The target is glutaredoxin from Desulfobacterales.

Target sequence: MKQSVTIYGKDKCPFTRAAVDALREKGDEVVYIDVLKSEEMMDKMLSISGGGRKIPVIVADGEVSVGWQGKT

Starting minibinder sequence: SLPEVKIEVLGENRYLLSARFRDENNPKYKDYILVMLMELDKNGEIKFIDVKAFDEKGNEISFNDIDASDDFEIIWDRFEEYLKSQ

Computed backbone of the complex, before any changes:
């Protein structure tokens, strides 16, 4: 069953790209948010992560995790 | 100031990029080296293949022990400049 996942990160972050690619390959619906596109997007990520700037920030089913396979 | 990014051509469309970074606030690794392996696909798009971090002695270190989030962009941007100059 596919899952809806939101990923906050940067295009030029290898761990962000790995997370997006892996989850899409698995069949999940991934909404990718580039935090460099606006101050609003960065602020939203920081609110969700509790102030941490480490990426990717992954939101699935209301749960927040930071990093992909333990990597930021 | 931005670190010098070293670019090595390993083969057709395969590149090894490295740079030294300093983080005075890191409790464990004040200096570290990032090494990124990149390729260009058939459309000329940059693809990450692998990335590793090393201490000054050449020992591989965990990304959990450093904050490299902005460092990847520095290397990526220098690589884009290099490609445009070719």
């Amino acid at each position: 069953m596919k899952q809806s996942v939101t990923i906050y990160g940067k295009d030029k972050c290898p761990f962000t790209r790995a997370a997006v690619d892996a989850l899409r390959e698995k069949g999940d619906e991934v909404v990718y948010i580039d935090v460099l596109k606006s101050e609003e997007m960065m602020d939203k990520m920081l609110s969700i992560s509790g102030g941490g700037r480490k990426i990717p920030v992954i939101v699935a089913d209301g749960e927040v995790s930071v990093g992909w396979q333990g990597k930021t | 100031s931005l670190p010098e990014v070293k670019i090595e051509v390993l083969g057709e469309n395969r590149y090894l990029l490295s740079a030294r970074f300093r983080d005075e606030n890191n409790p464990k690794y004040k200096d570290y080296i990032l090494v990124m392996l990149m390729e260009l696909d058939k459309n000329g798009e940059i693809k990450f293949i692998d990335v590793k971090a090393f201490d000054e002695k050449g020992n591989e270190i965990s990304f959990n022990d450093i904050d490299a989030s902005d460092d990847f962009e520095i290397i990526w941007d220098r690589f884009e400049e290099y490609l445009k100059s070719q």

Every structure and every effect on binding described here is a computer prediction, not a measurement.

## Mutant 1: W76→A

W76, on the binder's helix, rests against the target's K12. What happens when W76→A strips away its large ring system?

Prediction: The replacement is tolerated, and the starting design remains the best so far. A76 still touches K12. Elsewhere, binder I46 and K47 approach target R17 and binder E73 pairs with target K10, while binder I66 loses its backbone hydrogen bond to target K54. Tryptophan's bulk seems dispensable.

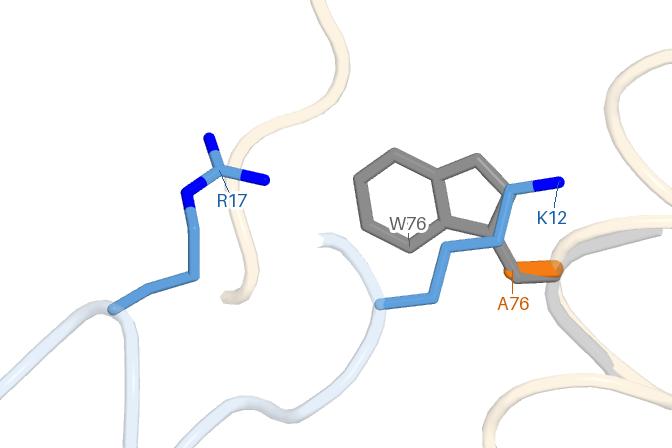
W76→A beside target K12 and R17, with the old side chain in gray, the new one in orange and target residues in blue. Dashes in these pictures mark polar contacts in a single prediction; the text follows the consensus of the predictions, so the two can differ.

## Mutant 2: S69→M and W76→R

On the same helix, S69 only grazes target K10, while W76 meets target K12. How does the binder fare with S69→M and W76→R together?

Prediction: This mutant scores below the starting design and is dropped. It cannot be placed reliably on the target, so its contacts are unknown. Arginine might repel the positive K12, but neither replacement can be blamed alone.

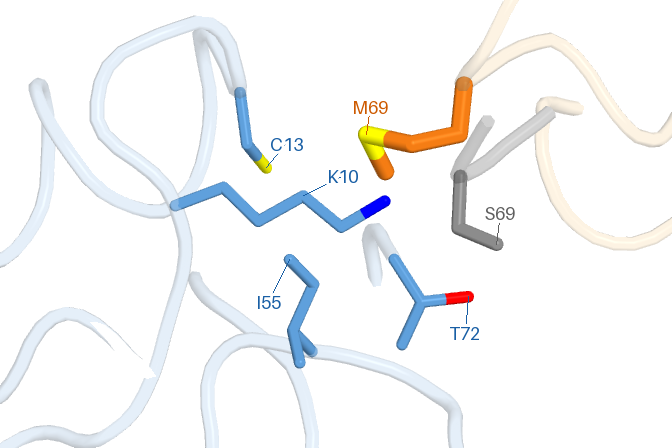
S69→M with target K10, C13, I55 and T72.

## Mutant 3: E80→Q

Binder E80, farther along the helix, forms a salt bridge with target K12. Does it matter if E80→Q keeps the shape but removes the charge?

Prediction: Predicted affinity is about the same, and the replacement is not kept. Q80 makes no lasting contact. Binder D70 and I66 also lose their links to target K10 and K54, while binder M36 meets target P14. The bridge from E80 appears to matter little.

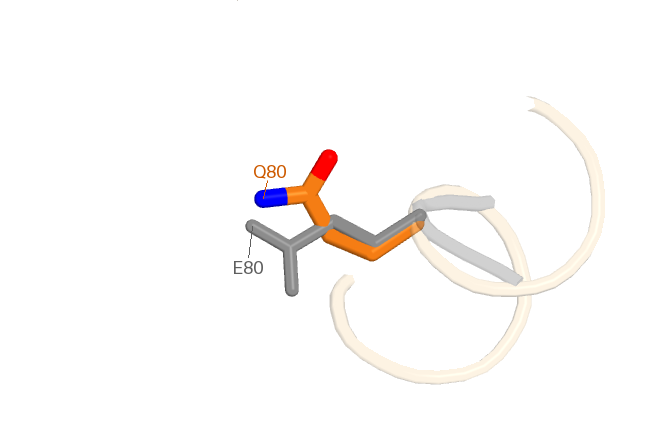
E80→Q, with the old binder laid onto the new pose and no target residue near enough to draw.

## Mutant 4: S69→Q

The binder's short S69 hardly reaches target K10. What comes of S69→Q, which is longer but still polar?

Prediction: The replacement is predicted to boost binding, and this becomes the best design so far. Q69 lies against target C13 and I55, probably because it spans a gap that serine cannot. The gain comes even though binder I66, D70 and E80 lose their polar links to the target.

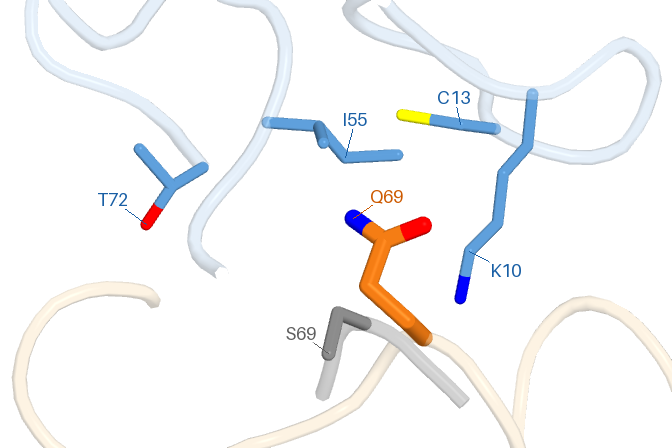
S69→Q with target K10, C13, I55 and T72.

## Mutant 5: E73→M

Binder E73, on the helix, leans against target K12. What does the uncharged, flexible side chain of E73→M do there?

Prediction: The mutant scores level with the best design so far, so E73 stays. M73 touches target K12 and L36, while binder F48 loses touch with K12. The gained and lost contacts may simply cancel.

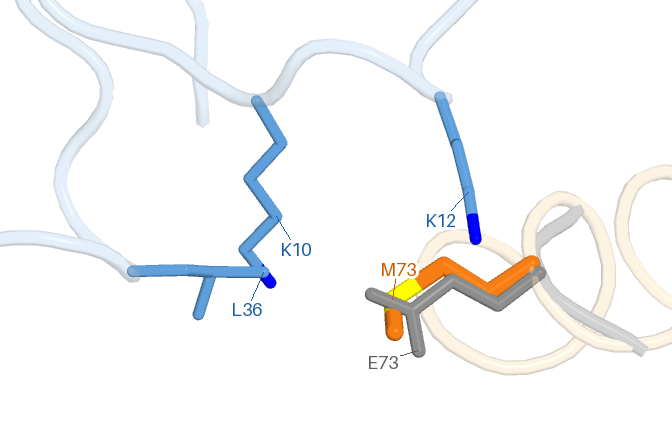
E73→M with target K10, K12 and L36.

## Mutant 6: W76→Y

In the design carrying Q69, binder W76 touches target K12 and R17. How does the smaller aromatic ring of W76→Y compare?

Prediction: Predicted affinity increases, and Y76 joins Q69 in the best design so far. Tyrosine touches only K12, so the contacts do not explain the gain. Its ring may fit the lysine's hydrocarbon stem better; smaller size alone is an unlikely reason, since alanine made no difference earlier.

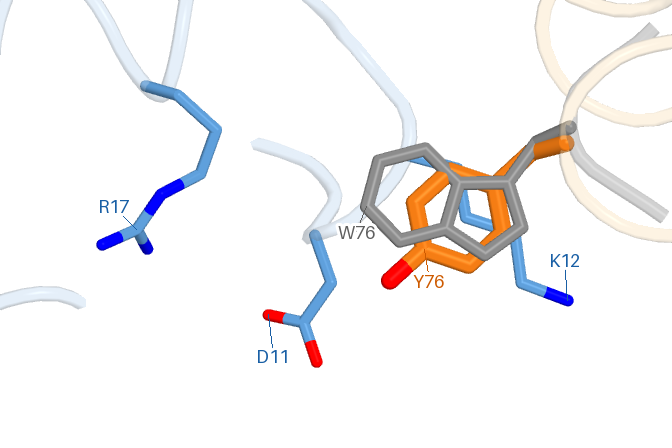
W76→Y with target D11, K12 and R17.

## Mutant 7: L2→G and Q69→S

Binder L2 sits in a loop with no stable hold on the target, while Q69 contacts target C13 and I55. What follows from combining L2→G with Q69→S?

Prediction: The mutant scores far below the best design so far and is discarded. G2 makes no lasting contact, and S69 again just brushes target K10. Undoing the earlier gain at 69 probably accounts for part of the drop, though glycine could also loosen the binder's own structure.

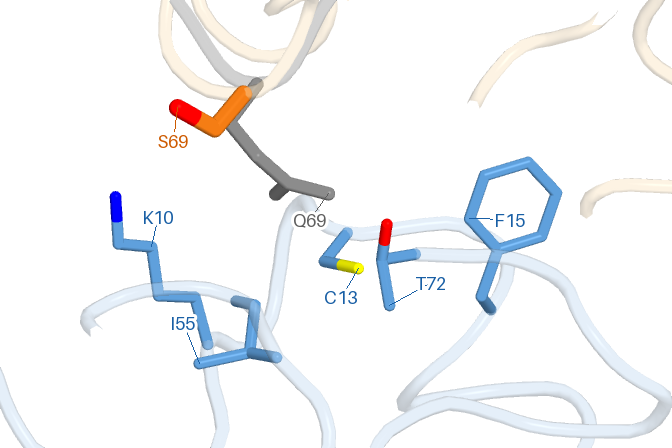
Q69→S with target K10, C13, F15, I55 and T72.

## Mutant 8: E73→L and D77→L

Target K12 lies against binder E73 and forms a salt bridge with binder D77, one helical turn away. What if E73→L and D77→L make both positions hydrophobic?

Prediction: The predicted effect is strongly negative, and both acids are retained. L73 still touches K12, but L77 has no steady partner. Because methionine was tolerated at 73, the lost bridge from D77 is the likelier cause, although this pair cannot establish that.

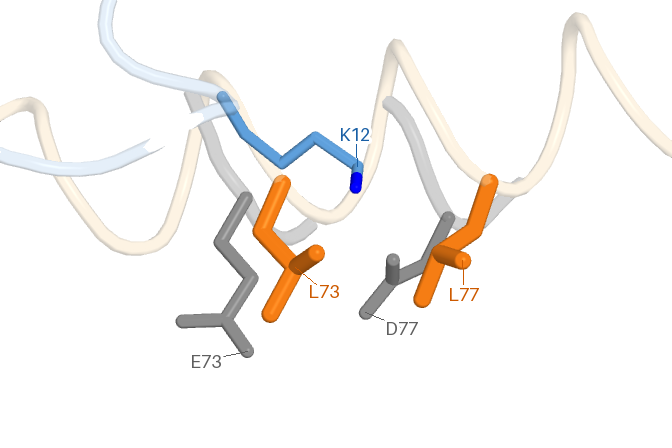
E73→L and D77→L with target K12.

## Mutant 9: D77→Y

With D77→Y alone, an aromatic ring takes the place of the binder acid that pairs with target K12. Which does the lysine prefer?

Prediction: The replacement is predicted to diminish binding, so D77 stays. Y77 rests against K12 but cannot form a salt bridge. Together with the leucine pair, this suggests that position 77 needs negative charge more than contact surface.

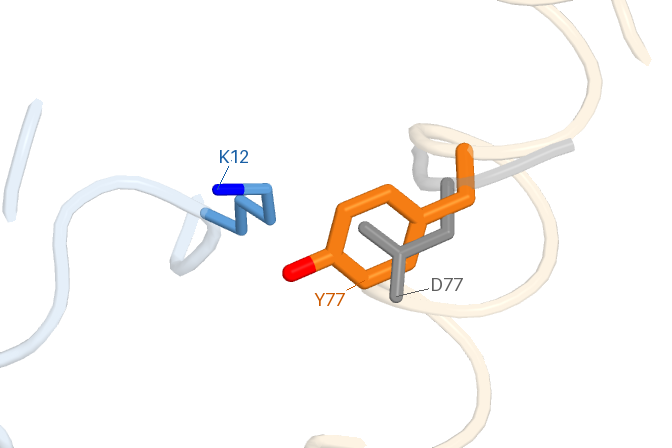
D77→Y with target K12.

## Mutant 10: E4→Y

E4 lies in a loop near the start of the binder and makes no consistent target contact. Does E4→Y make a difference?

Prediction: The predicted effect is neutral, and the replacement is not carried forward. Y4 does not engage the target either, which probably explains the result. Binder K47 comes close to the similarly charged target R17, with no evident net cost.

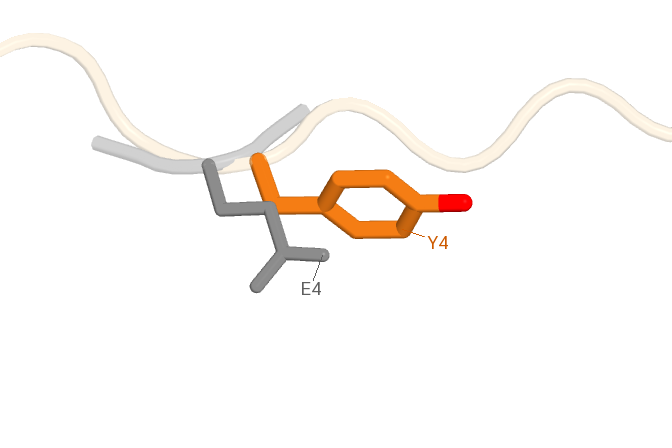
E4→Y, with no target residue close enough to draw.

## Mutant 11: F48→M and Y76→W

F48, on the binder's fourth strand, contacts target K12, P14 and R17, and Y76 also meets K12. Where do F48→M and Y76→W together leave the design?

Prediction: Predicted affinity decreases, and neither is kept. M48 holds on to P14 and R17 but loses K12, while W76 touches K12 and R17. Tryptophan has already scored below tyrosine here, so the reversal could explain the decline, and methionine's share is uncertain.

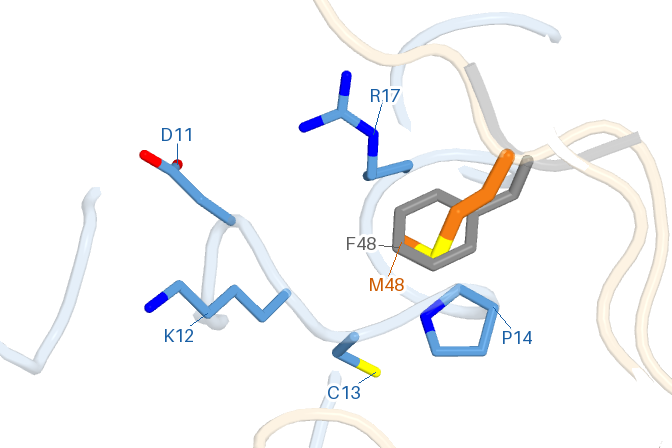
F48→M with target D11, K12, C13, P14 and R17.

## Mutant 12: F72→H

From the binder's helix, F72 presses against the nonpolar rings of target P14 and F15. How does this patch respond to F72→H?

Prediction: The mutant scores below the best design so far and is set aside. H72 touches the same residues, while binder Q69 trades its contact with target C13 for one with K54. A smaller, more polar ring probably covers this hydrophobic patch less well.

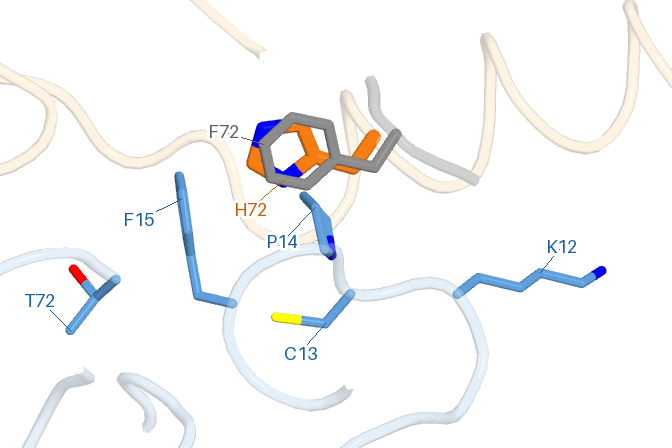
F72→H with target K12, C13, P14, F15 and T72.

## Mutant 13: Q69→N

Binder Q69 reaches target C13 and I55. What happens when Q69→N keeps the amide but shortens the side chain by one carbon?

Prediction: The replacement is predicted to be damaging, so Q69 remains. N69 touches I55 but no longer C13, and a new salt bridge between binder E73 and target K10 does not compensate. As with serine, insufficient reach is the likely problem.

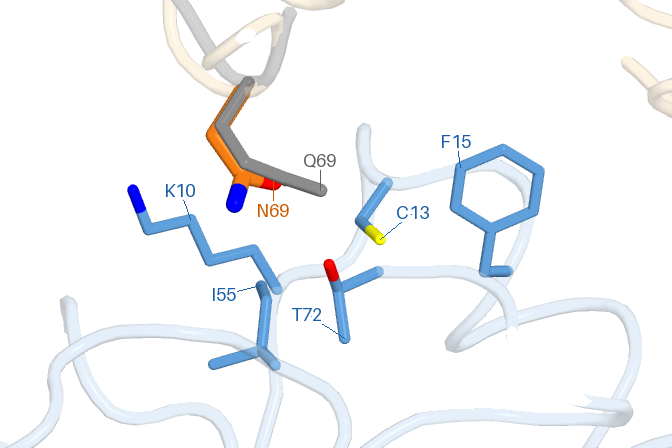
Q69→N with target K10, C13, F15, I55 and T72.

## Mutant 14: F72→M

Binder F72 covers target P14 and F15 with a flat ring. How does F72→M, hydrophobic but flexible, perform in its place?

Prediction: The predicted effect is negative, and the best design so far is unchanged. M72 contacts both residues, and binder E73 gains a bridge to target K10, so the contacts alone do not explain the loss. Taken with histidine, the result suggests a preference for a six-membered aromatic ring.

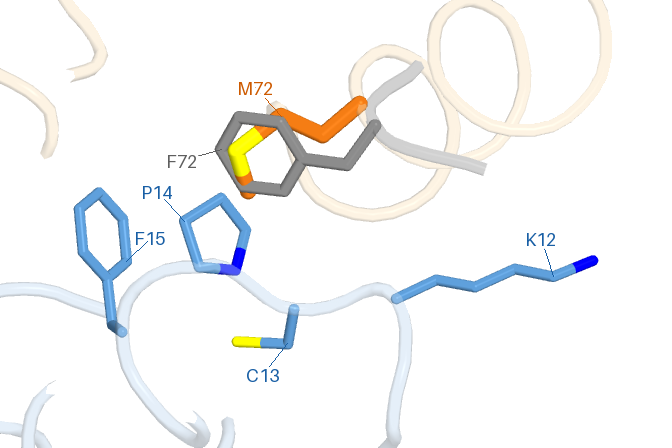
F72→M with target K12, C13, P14 and F15.

## Mutant 15: F48→S

The ring of binder F48 sits among target K12, P14 and R17. What is the effect of F48→S, which puts a small polar group on the strand?

Prediction: Predicted affinity decreases sharply, and F48 is retained. S48 makes no lasting target contact, and the binder shifts its position. The phenylalanine probably acts as an anchor, filling the space between the proline and the stems of the two basic side chains.

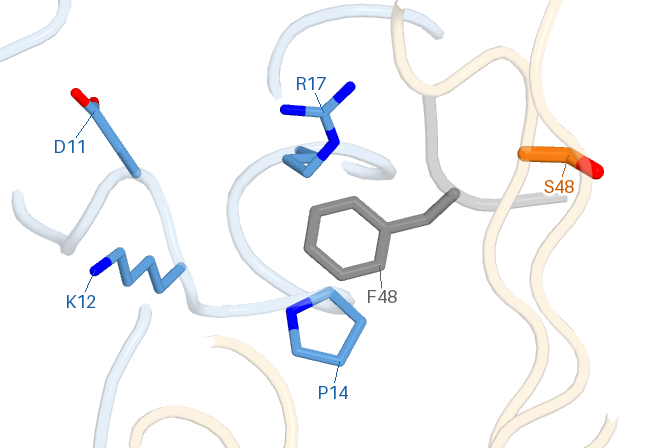
F48→S with target D11, K12, P14 and R17.

## Mutant 16: F72→Y and E73→D

Binder F72 lies on target P14 and F15, and its neighbor E73 touches target K12. What results when F72→Y adds a hydroxyl and E73→D shortens the acid?

Prediction: The pair is predicted to be advantageous, and both replacements are kept. Y72 retains P14 and F15, adds target C13 and T72, and hydrogen-bonds to the backbone of that threonine. D73 still touches K12 and forms a salt bridge with target K10. Binder Q69 gains hydrogen bonds to K10, while binder N64 loses its bond to the backbone of target G70. Tyrosine plausibly preserves the ring's fit while adding a polar link, and aspartate may help position K10, but their contributions cannot be separated.

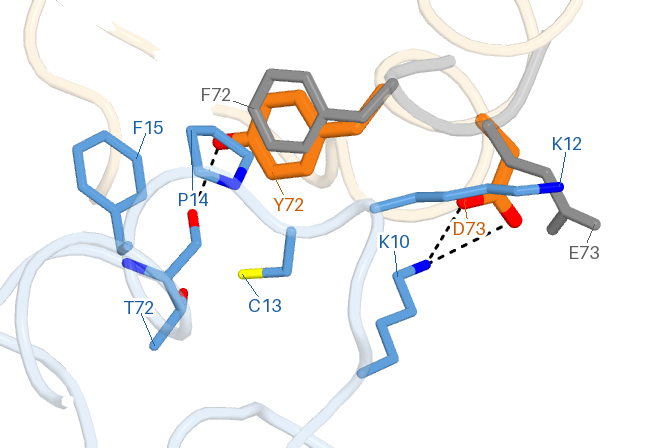
F72→Y and E73→D with target K10, K12, C13, P14, F15 and T72.

## The resulting design

The best design overall carries S69→Q, F72→Y, E73→D and W76→Y. It scores far above the starting design, and its interface is predicted with confidence.

Final sequence: SLPEVKIEVLGENRYLLSARFRDENNPKYKDYILVMLMELDKNGEIKFIDVKAFDEKGNEISFNDIDAQDDYDIIYDRFEEYLKSQ

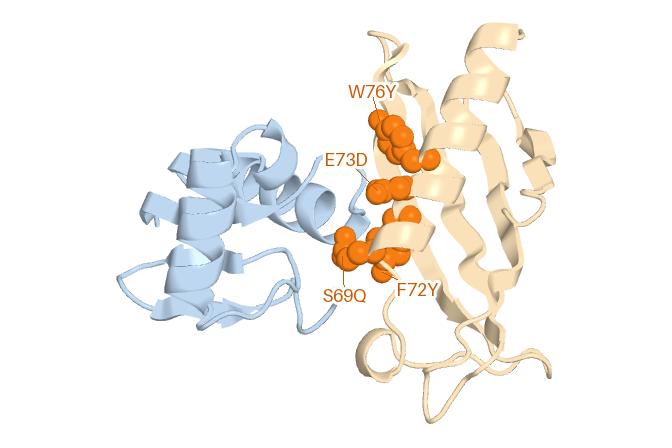
The whole final complex, with the target in pale blue, the binder in pale orange and the side chains that differ from the start as orange spheres.

## What does this target want from a binder?

The predictions favor nonpolar cover for target P14 and F15, with polar and acidic partners for nearby K10 and K12. On the binder, that means a large hydrophobic side chain at 48, best represented here by phenylalanine, and a six-membered aromatic ring at 72, with tyrosine favored when paired with D73. Binder V51 and F63 also cover this patch, though neither is varied.

Along the binder's helix, the predictions favor glutamine at 69, long enough to reach target C13 and I55, together with tyrosine at 76 and a negative charge at 77, both facing target K12. Binder positions 4 and 80 seem indifferent to the replacements tried.

The changes to avoid are shrinking F48 to serine, shortening Q69, placing histidine or methionine at 72, and trading the charge of D77 for uncharged bulk.